The surface of the quinol monooxygenase YgiN that this binder covered was made of helices and an adjoining strand, with hydrophobic side chains lying among charged ones. The binder was an antibody Fv. All structures and binding outcomes here were computed predictions, and none was measured in an assay.

Target sequence: MTIPLVAIFVAKPGAEEKLETLFRGAIATTLKEEGCISYQLNRDLDQPRRFVWTEEWESRELLDKHIAAPHITALLTEIPDLVESAEVIPLGKIDGGAA

Starting Fv: VH: QITLKESGPTLVKPTQTLTLTCTFSGFTLNKYLQGISWIRQPPGKALEWLALIYYEGSTENNPSLKSRLTVTKDTSKNQVVLTMTNMDPVDTATYYCARFEIITRKYYWGQGTLVTVSS VL: DIQMTQSPSSLSTSVGDRVTITCRASQGVGKSLAWYQQKPGKAPKLLIYEISKLESGVASRFSGSGSGTDFTFTISSLQPEDVATYFCQQLSKFPFTFGQGTKLEIK

Predicted starting complex, target first:
């Protein structure tokens, strides 16, 4: 069973561009990780400081391995200076979807 | 709103292994961005950071003690366990578990438990 | 390891006085610097995080400032309930080290 995930980050005022640049730097490496089905960075259309990751992982174990990966732990070291709040929400599918 | 409670023996003999359990309650949507640390304070002395275990299972240990420390978690029981080998009277301290928030770099502390190491 | 050096080691002053405690890191810690209050037999209580941010529920007489390696904690007007030990912590690099503390008393 695959694991959908939503991660929500609200940038500190004025940190939006720097946070986006930091987040973009994680994409290519993550897409090559074992178990990464999707890894999409999005910006809230109505809240310009809010970024939302929409992700899907093959298993909880592979998601946990991703969170522990060096490129992610390095990113998380920089996040406190750029982000005022965050949520990471692993999900279970109930119904819907096209695939 | 995690609450934390340290449990385990209050008296340990030299050379024995100390096992302390941190039981936490409460559930937050931010658990991936959190961890649990062990921090100790010898009577009348400065606090010493021992270890951090992240929710996803990775760990950081104080390098001065890393050969003696093991930190593990049991998510089904909401527990984190510290194991410390070869205890010595200098290890007498109040041992705290504390929740670490990665984003704000804050600790929220348990009440602590005094562990005395003597023969 | 990053060494955290506090001064003074103890301080005795009067109610209403301004209290200043300093903390010096052996290398830069960015904004990852916290201040705690600890009373005998109690766990540390977070007062200030990210150098200068006041924790929720903490009185406004407490403040923090500084940058790089030099940090200052201030009580603008000492109150009787502020008798405690105060210390800093760096949270920049593992192990997250603490200052030795400053014991504050009222004379």
């Amino acid at each position: 069973m695959t694991i959908p995930l939503v991660a929500i980050f609200v940038a500190k005022p004025g940190a939006e561009e720097k946070l986006e640049t930091l987040f973009r730097g994680a994409i290519a490496t993550t897409l090559k990780e074992e178990g990464c089905i999707s890894y999409q960075l999005n910006r809230d259309l109505d809240q310009p400081r809010r970024f939302v990751w929409t992700e899907e992982w093959e298993s909880r174990e592979l998601l946990d391995k991703h969170i522990a990966a060096p490129h992610i732990t390095a990113l998380l070291t920089e996040i406190p200076d750029l982000v005022e709040s965050a949520e990471v929400i692993p999900l279970g599918k109930i119904d819907g979807g096209a695939a | 709103q995690i609450t934390l409670k340290e449990s385990g023996p209050t008296l340990v003999k030299p050379t024995q292994t100390l096992t302390l359990t941190c039981t936490f309650s409460g559930f937050t949507l931010n658990k991936y961005l959190q961890g649990i640390s062990w921090i100790r304070q010898p009577p009348g002395k400065a606090l010493e950071w021992l270890a951090l275990i992240y929710y996803e299972g990775s760990t950081e240990n104080n390098p001065s003690l890393k050969s003696r420390l093991t930190v593990t978690k049991d998510t089904s029981k909401n527990q984190v366990v510290l194991t410390m080998t070869n205890m010595d009277p200098v290890d007498t301290a109040t041992y705290y578990c504390a929740r670490f928030e990665i984003i704000t770099r804050k600790y929220y502390w348990g009440q602590g438990t005094l562990v005395t190491v003597s023969s | 390891d990053i060494q955290m050096t506090q001064s003074p080691s103890s301080l005795s002053t009067s109610v209403g006085d301004r209290v200043t405690i300093t903390c010096r890191a052996s290398q830069g810690v960015g904004k990852s610097l916290a201040w705690y209050q600890q009373k005998p037999g109690k766990a540390p209580k977070l007062l200030i995080y990210e150098i200068s941010k006041l924790e929720s529920g903490v009185a406004s007489r407490f403040s923090g400032s500084g940058s790089g390696t030099d940090f200052t904690f201030t009580i603008s007007s000492l109150q009787p309930e502020d008798v405690a030990t105060y210390f800093c912590q760096q949270l920049s690099k593992f192990p997250f080290t603490f200052g030795q503390g400053t014991k504050l008393e009222i004379k």

Binder residues are marked HC (heavy chain) or LC (light chain), and unmarked residues belong to the target. Numbering runs sequentially along each chain and follows no antibody scheme. Each variant was compared with the parent sequence, meaning the best design up to that point.

At the start, HC Y32 in CDR-H1 lay against L63, D64, I67, V88 and P90, while HC N30 and HC L33 met the strand. CDR-H2 faced the helix running from R60 to A68, and CDR-H3 reached T77, I79, P80 and A86. LC E50 formed a salt bridge with K12.

Predicted binding to the target, given HC L29->M, dropped. This CDR-H1 leucine had only grazed E87, and the methionine variant could not be placed reliably on the target. So marginal a contact did not explain the loss.

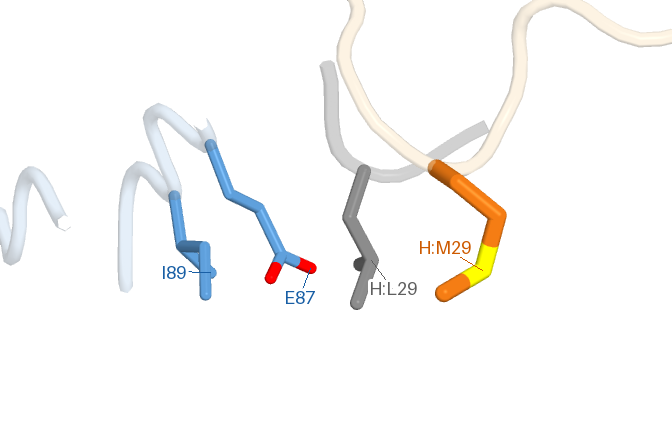
HC L29->M is shown near E87 and I89, with the old side chain gray, the new one orange and target residues blue. Throughout, dashed lines are the polar contacts of just the one model drawn; the text follows the consensus of the predictions, so the two can differ.

What HC Y32->L + HC I102->W did was sharply reduce predicted binding, leaving no dependable binding geometry. Besides its packing, the tyrosine had hydrogen-bonded to R60 and D64, which a leucine side chain cannot do. HC I102, in CDR-H3, had lightly touched L76 and P80. This pair alone could not show how much each substitution cost.

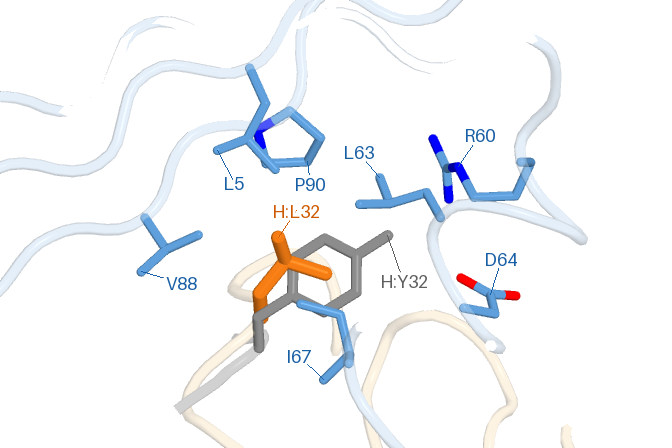
HC Y32->L is shown with target L5, R60, L63, D64, I67, V88 and P90.

Following HC R105->Y, modelled binding was greatly reduced. The CDR-H3 arginine had hydrogen-bonded to the backbone of T77 and rested on P80, whereas the variant's placement was uncertain. A rigid ring probably could not reproduce the reach of arginine's long, flexible side chain.

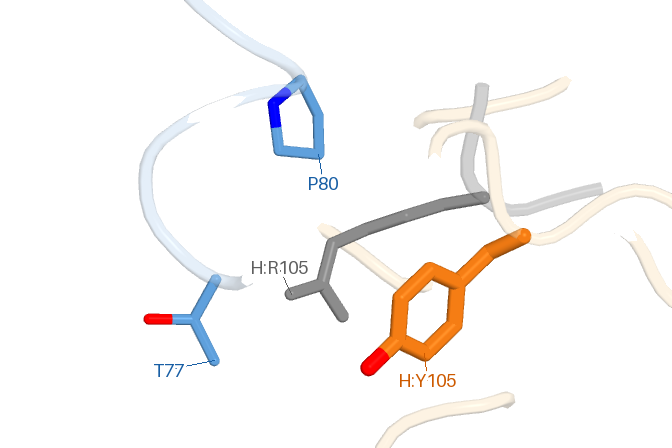
HC R105->Y is shown with target T77 and P80.

The HC Y32->E variant was predicted to bind far more loosely than the parent sequence, and it found no convincing pose. Glutamate removed the ring from a largely hydrophobic patch and would have brought a negative charge near D64. Either effect could have contributed.

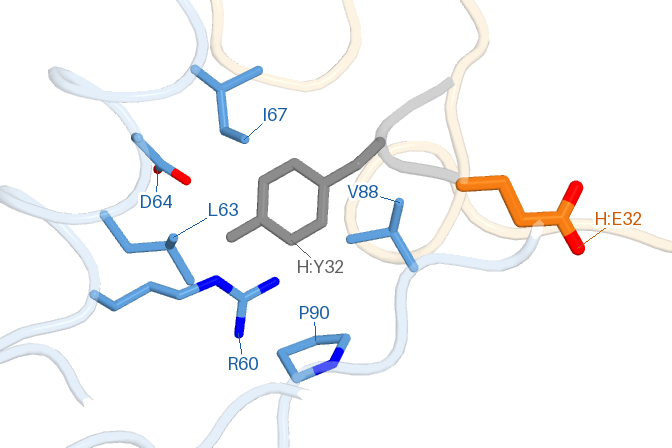
HC Y32->E, laid onto the earlier design's pose, is shown with target R60, L63, D64, I67, V88 and P90.

Following HC L29->W, the modelled complex was about equally stable, and the parent sequence was kept. Leucine's faint contact with E87 gave way to no consistent contact. Since tryptophan was tolerated where methionine was not, bulk offered no simple explanation for this position.

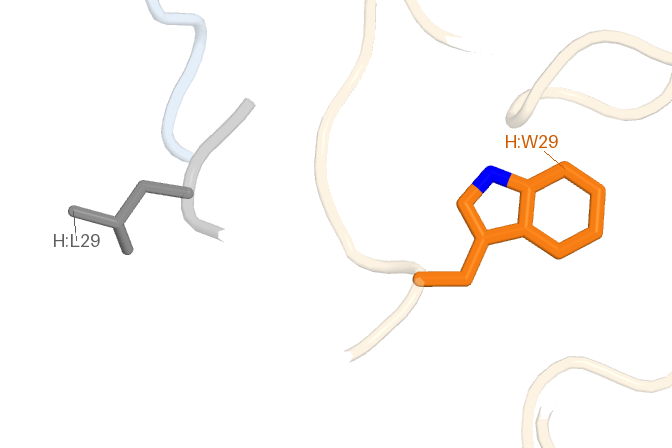
HC L29->W is shown with the old binder laid onto the new pose and no target residue near enough to draw.

The LC K31->R variant, set against the parent sequence, was predicted to be a roughly equivalent binder and was not retained. The CDR-L1 lysine had brushed D81, and the arginine sat near the like-charged K12. The exchange preserved the positive charge, which may be why little changed.

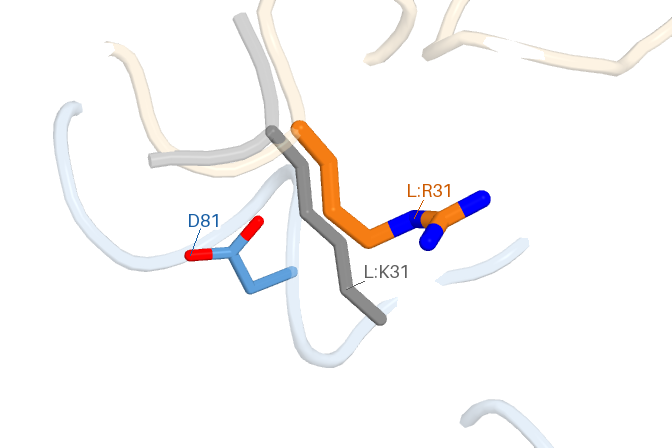
LC K31->R is shown with target D81.

With HC E56->D, computed binding fell steeply. The CDR-H2 glutamate had lain against D64, I67 and A68, but the aspartate variant had no well-defined position on the target. Being one methylene shorter, aspartate may have offered less packing while holding its charge awkwardly near D64.

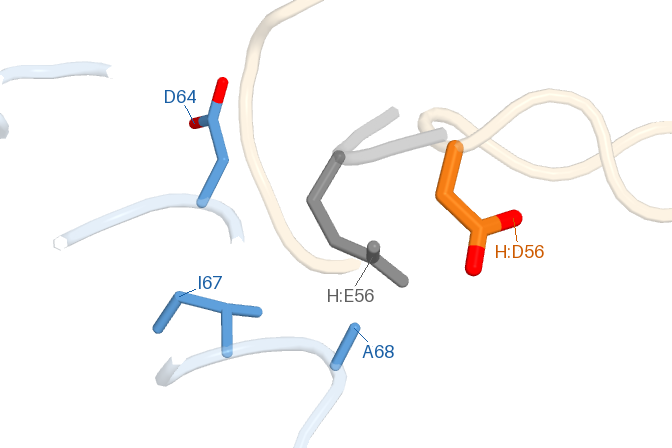
HC E56->D is shown with target D64, I67 and A68.

What HC I102->W did on its own was greatly weaken predicted binding. Isoleucine had only skimmed L76 and P80, yet with tryptophan no trustworthy complex emerged, suggesting too little room for an indole ring. This substitution was therefore damaging even without its earlier partner, HC Y32->L.

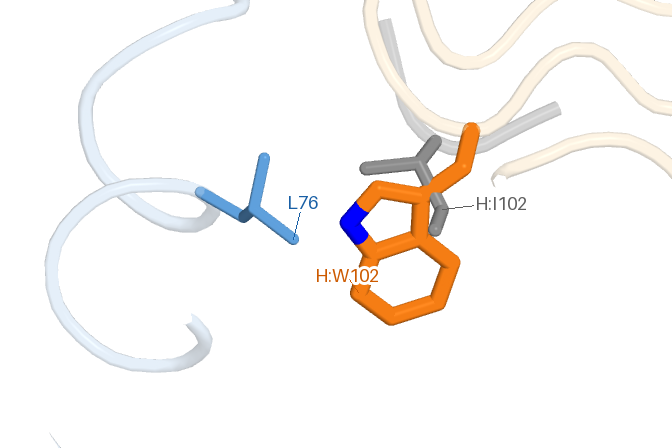
HC I102->W is shown with target L76.

Following HC S58->N + LC S92->K, predicted binding was enhanced, and this variant became the parent sequence. Neither serine had made a lasting contact. The asparagine in CDR-H2 now packed against A68, which HC E56 ceased to touch, and the lysine in CDR-L3 formed salt bridges with E78 and D81. The longer side chains plausibly helped by spanning gaps to the target, with lysine matching an acidic patch, but neither was tested alone.

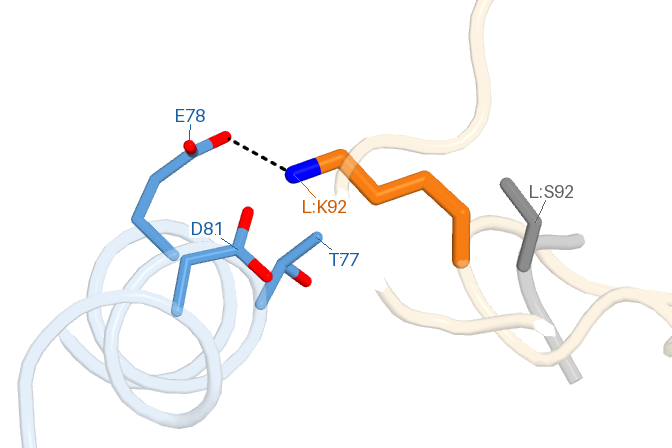
LC S92->K is shown with target T77, E78 and D81.

The HC Y32->V variant was computed to bind more loosely than the new parent sequence. Valine kept contact with I67 and V88 but lost L63, P90 and the hydrogen bonds to R60 and D64. Elsewhere, HC E56 shifted from D64 to A68, and LC K92 lost its bridge to E78. A small hydrophobic side chain apparently did only part of tyrosine's job.

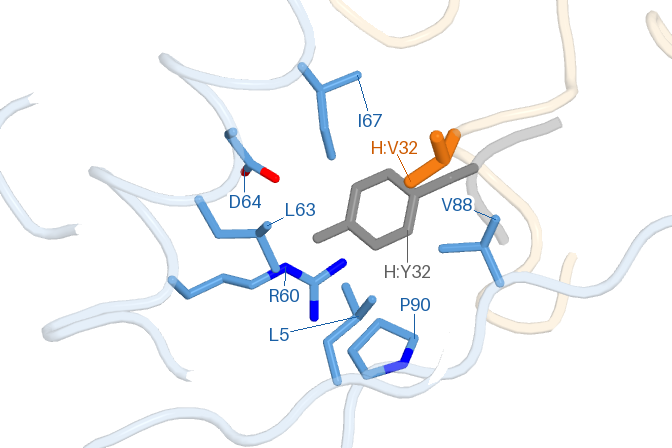
HC Y32->V is shown with target L5, R60, L63, D64, I67, V88 and P90.

Following LC G30->S, the predicted complex was about as stable as before, so glycine stayed. Serine made a hydrogen bond to D81, which glycine had scarcely reached. Such a bond must displace bonds to water, which may explain the lack of a net gain.

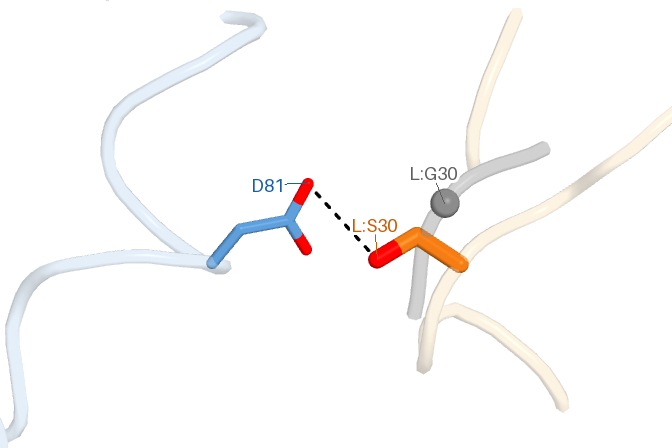
LC G30->S is shown with target D81.

The LC K31->S variant, set against the parent sequence, was a stronger predicted binder and was carried forward. In the parent sequence, the lysine had made a backbone hydrogen bond with D81 while holding its charge close to K12. Serine kept that bond and added hydrogen bonds to K12 and D81. Replacing repulsion with a small polar partner probably helped, consistent with arginine having brought no benefit here.

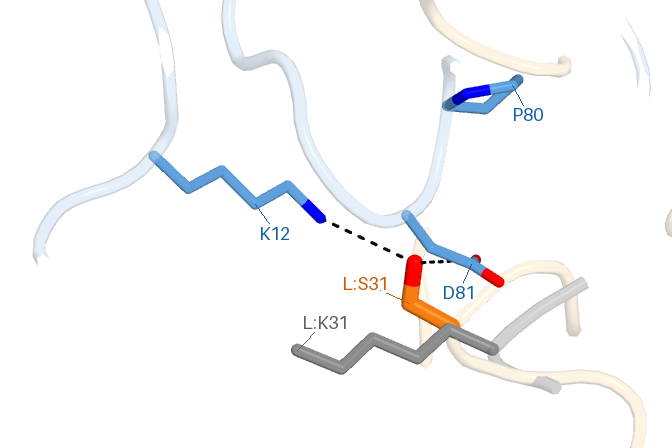
LC K31->S is shown with target K12, P80 and D81.

Expected binding, given HC Y55->W, dropped sharply. The CDR-H2 tyrosine had hydrogen-bonded to R60, whereas tryptophan leaned on I67. HC E56 regained A68, but HC Y32 lost contact with L63, HC I103 with V83, and LC K92 with T77. The larger ring seemed to disturb the fit well beyond its own position.

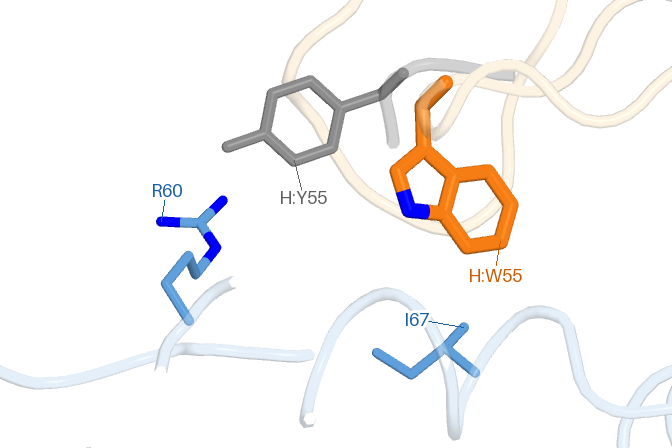
HC Y55->W is shown with target R60 and I67.

What LC K93->N did was leave predicted binding essentially as it was, and lysine was kept. Both side chains only grazed T77, so this CDR-L3 position appeared to contribute little.

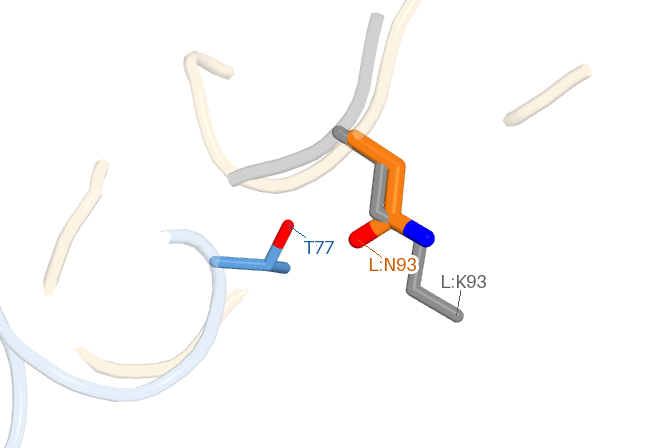
LC K93->N is shown with target T77.

Following HC I103->L, computed binding was reduced. Leucine retained the CDR-H3 contacts with V83 and A86 and added S85, while LC K92 lost its packing against T77. The contacts did not clearly explain the decline, although isoleucine's branching near the backbone may have suited the site better.

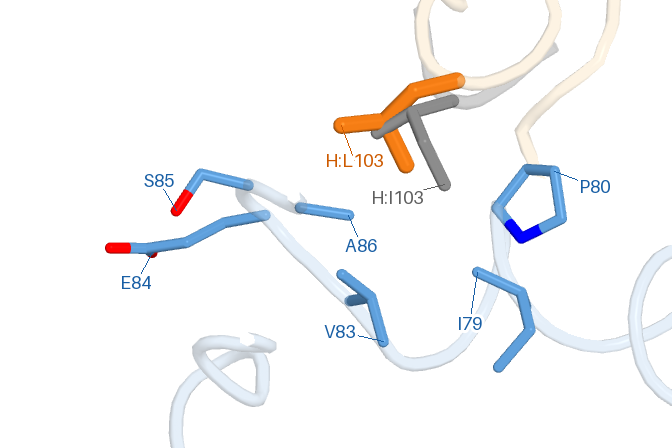
HC I103->L is shown with target I79, P80, V83, E84, S85 and A86.

Following HC Y32->W + HC Y55->M, the modelled complex was far less stable. Tryptophan covered R60, L63, I67, V88 and P90 but lacked tyrosine's hydrogen bonds to R60 and D64. Methionine lost the bond from HC Y55 to R60 and made no persistent contact. HC L33 also moved from L76 to A86, and LC K92 left T77. The missing hydrogen bonds were a plausible cause, though the effects of the two substitutions could not be separated.

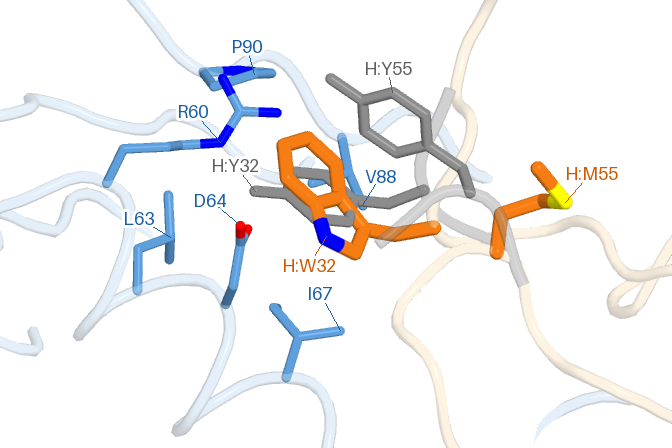
HC Y32->W + HC Y55->M is shown with target R60, L63, D64, I67, V88 and P90.

The HC E56->A variant, set against the parent sequence, was predicted to be a stronger binder and was adopted. Glutamate had pressed against D64 and I67, while alanine sat against I67 and A68. HC N30 gained hydrogen bonds to the backbone of A86 and V88 and packing against E87, although HC L33 lost L76 and LC K92 lost T77 and its bridge to E78. Since shortening the side chain to aspartate had hurt, the likely benefit lay in removing the negative charge beside D64.

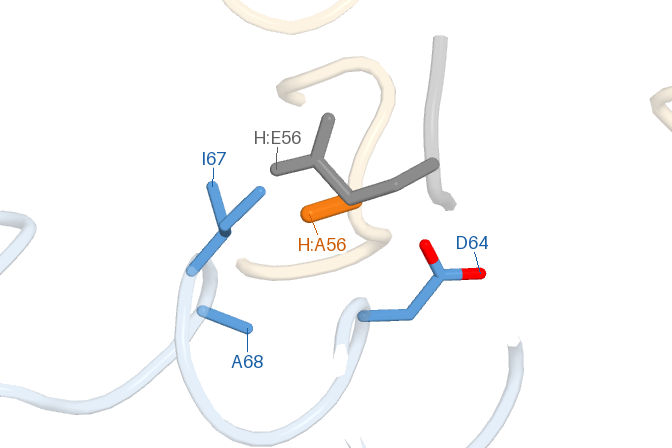
HC E56->A is shown with target D64, I67 and A68.

The best design overall thus carried HC E56->A + HC S58->N + LC K31->S + LC S92->K. It was predicted to bind far better than the starting Fv, and its interface was modelled with confidence.

Final Fv: VH: QITLKESGPTLVKPTQTLTLTCTFSGFTLNKYLQGISWIRQPPGKALEWLALIYYAGNTENNPSLKSRLTVTKDTSKNQVVLTMTNMDPVDTATYYCARFEIITRKYYWGQGTLVTVSS VL: DIQMTQSPSSLSTSVGDRVTITCRASQGVGSSLAWYQQKPGKAPKLLIYEISKLESGVASRFSGSGSGTDFTFTISSLQPEDVATYFCQQLKKFPFTFGQGTKLEIK

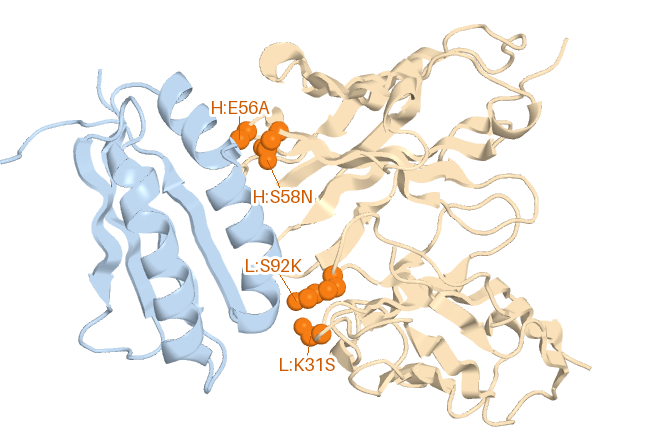
The whole final complex is shown with the target pale blue, the binder pale orange and the side chains that differ from the start as orange spheres.

Taken together, the predictions favored tyrosine at HC 32, with its ring on the patch of L63, I67, V88 and P90 and hydrogen bonds to R60 and D64. Beside it, HC N30 and HC L33 held the strand. In CDR-H3 they favored isoleucine at HC 102 against L76, isoleucine at HC 103 against I79, V83 and A86, and arginine at HC 105 reaching the backbone of T77. Tyrosine was also preferred at HC 55, although its bond to R60 was not among the final contacts.

Around this core, the predictions favored side chains compatible with the target's charges: a small, uncharged one at HC 56 near D64, and a small polar one at LC 31 near K12 and D81. Asparagine at HC 58, meeting A68 and T73, and lysine at LC 92, bridging to D81, were favored as a pair. The things to avoid were acidic side chains near D64, a positive charge at LC 31, methionine at HC 29, tryptophan at HC 55 or HC 102, and the loss of tyrosine at HC 32.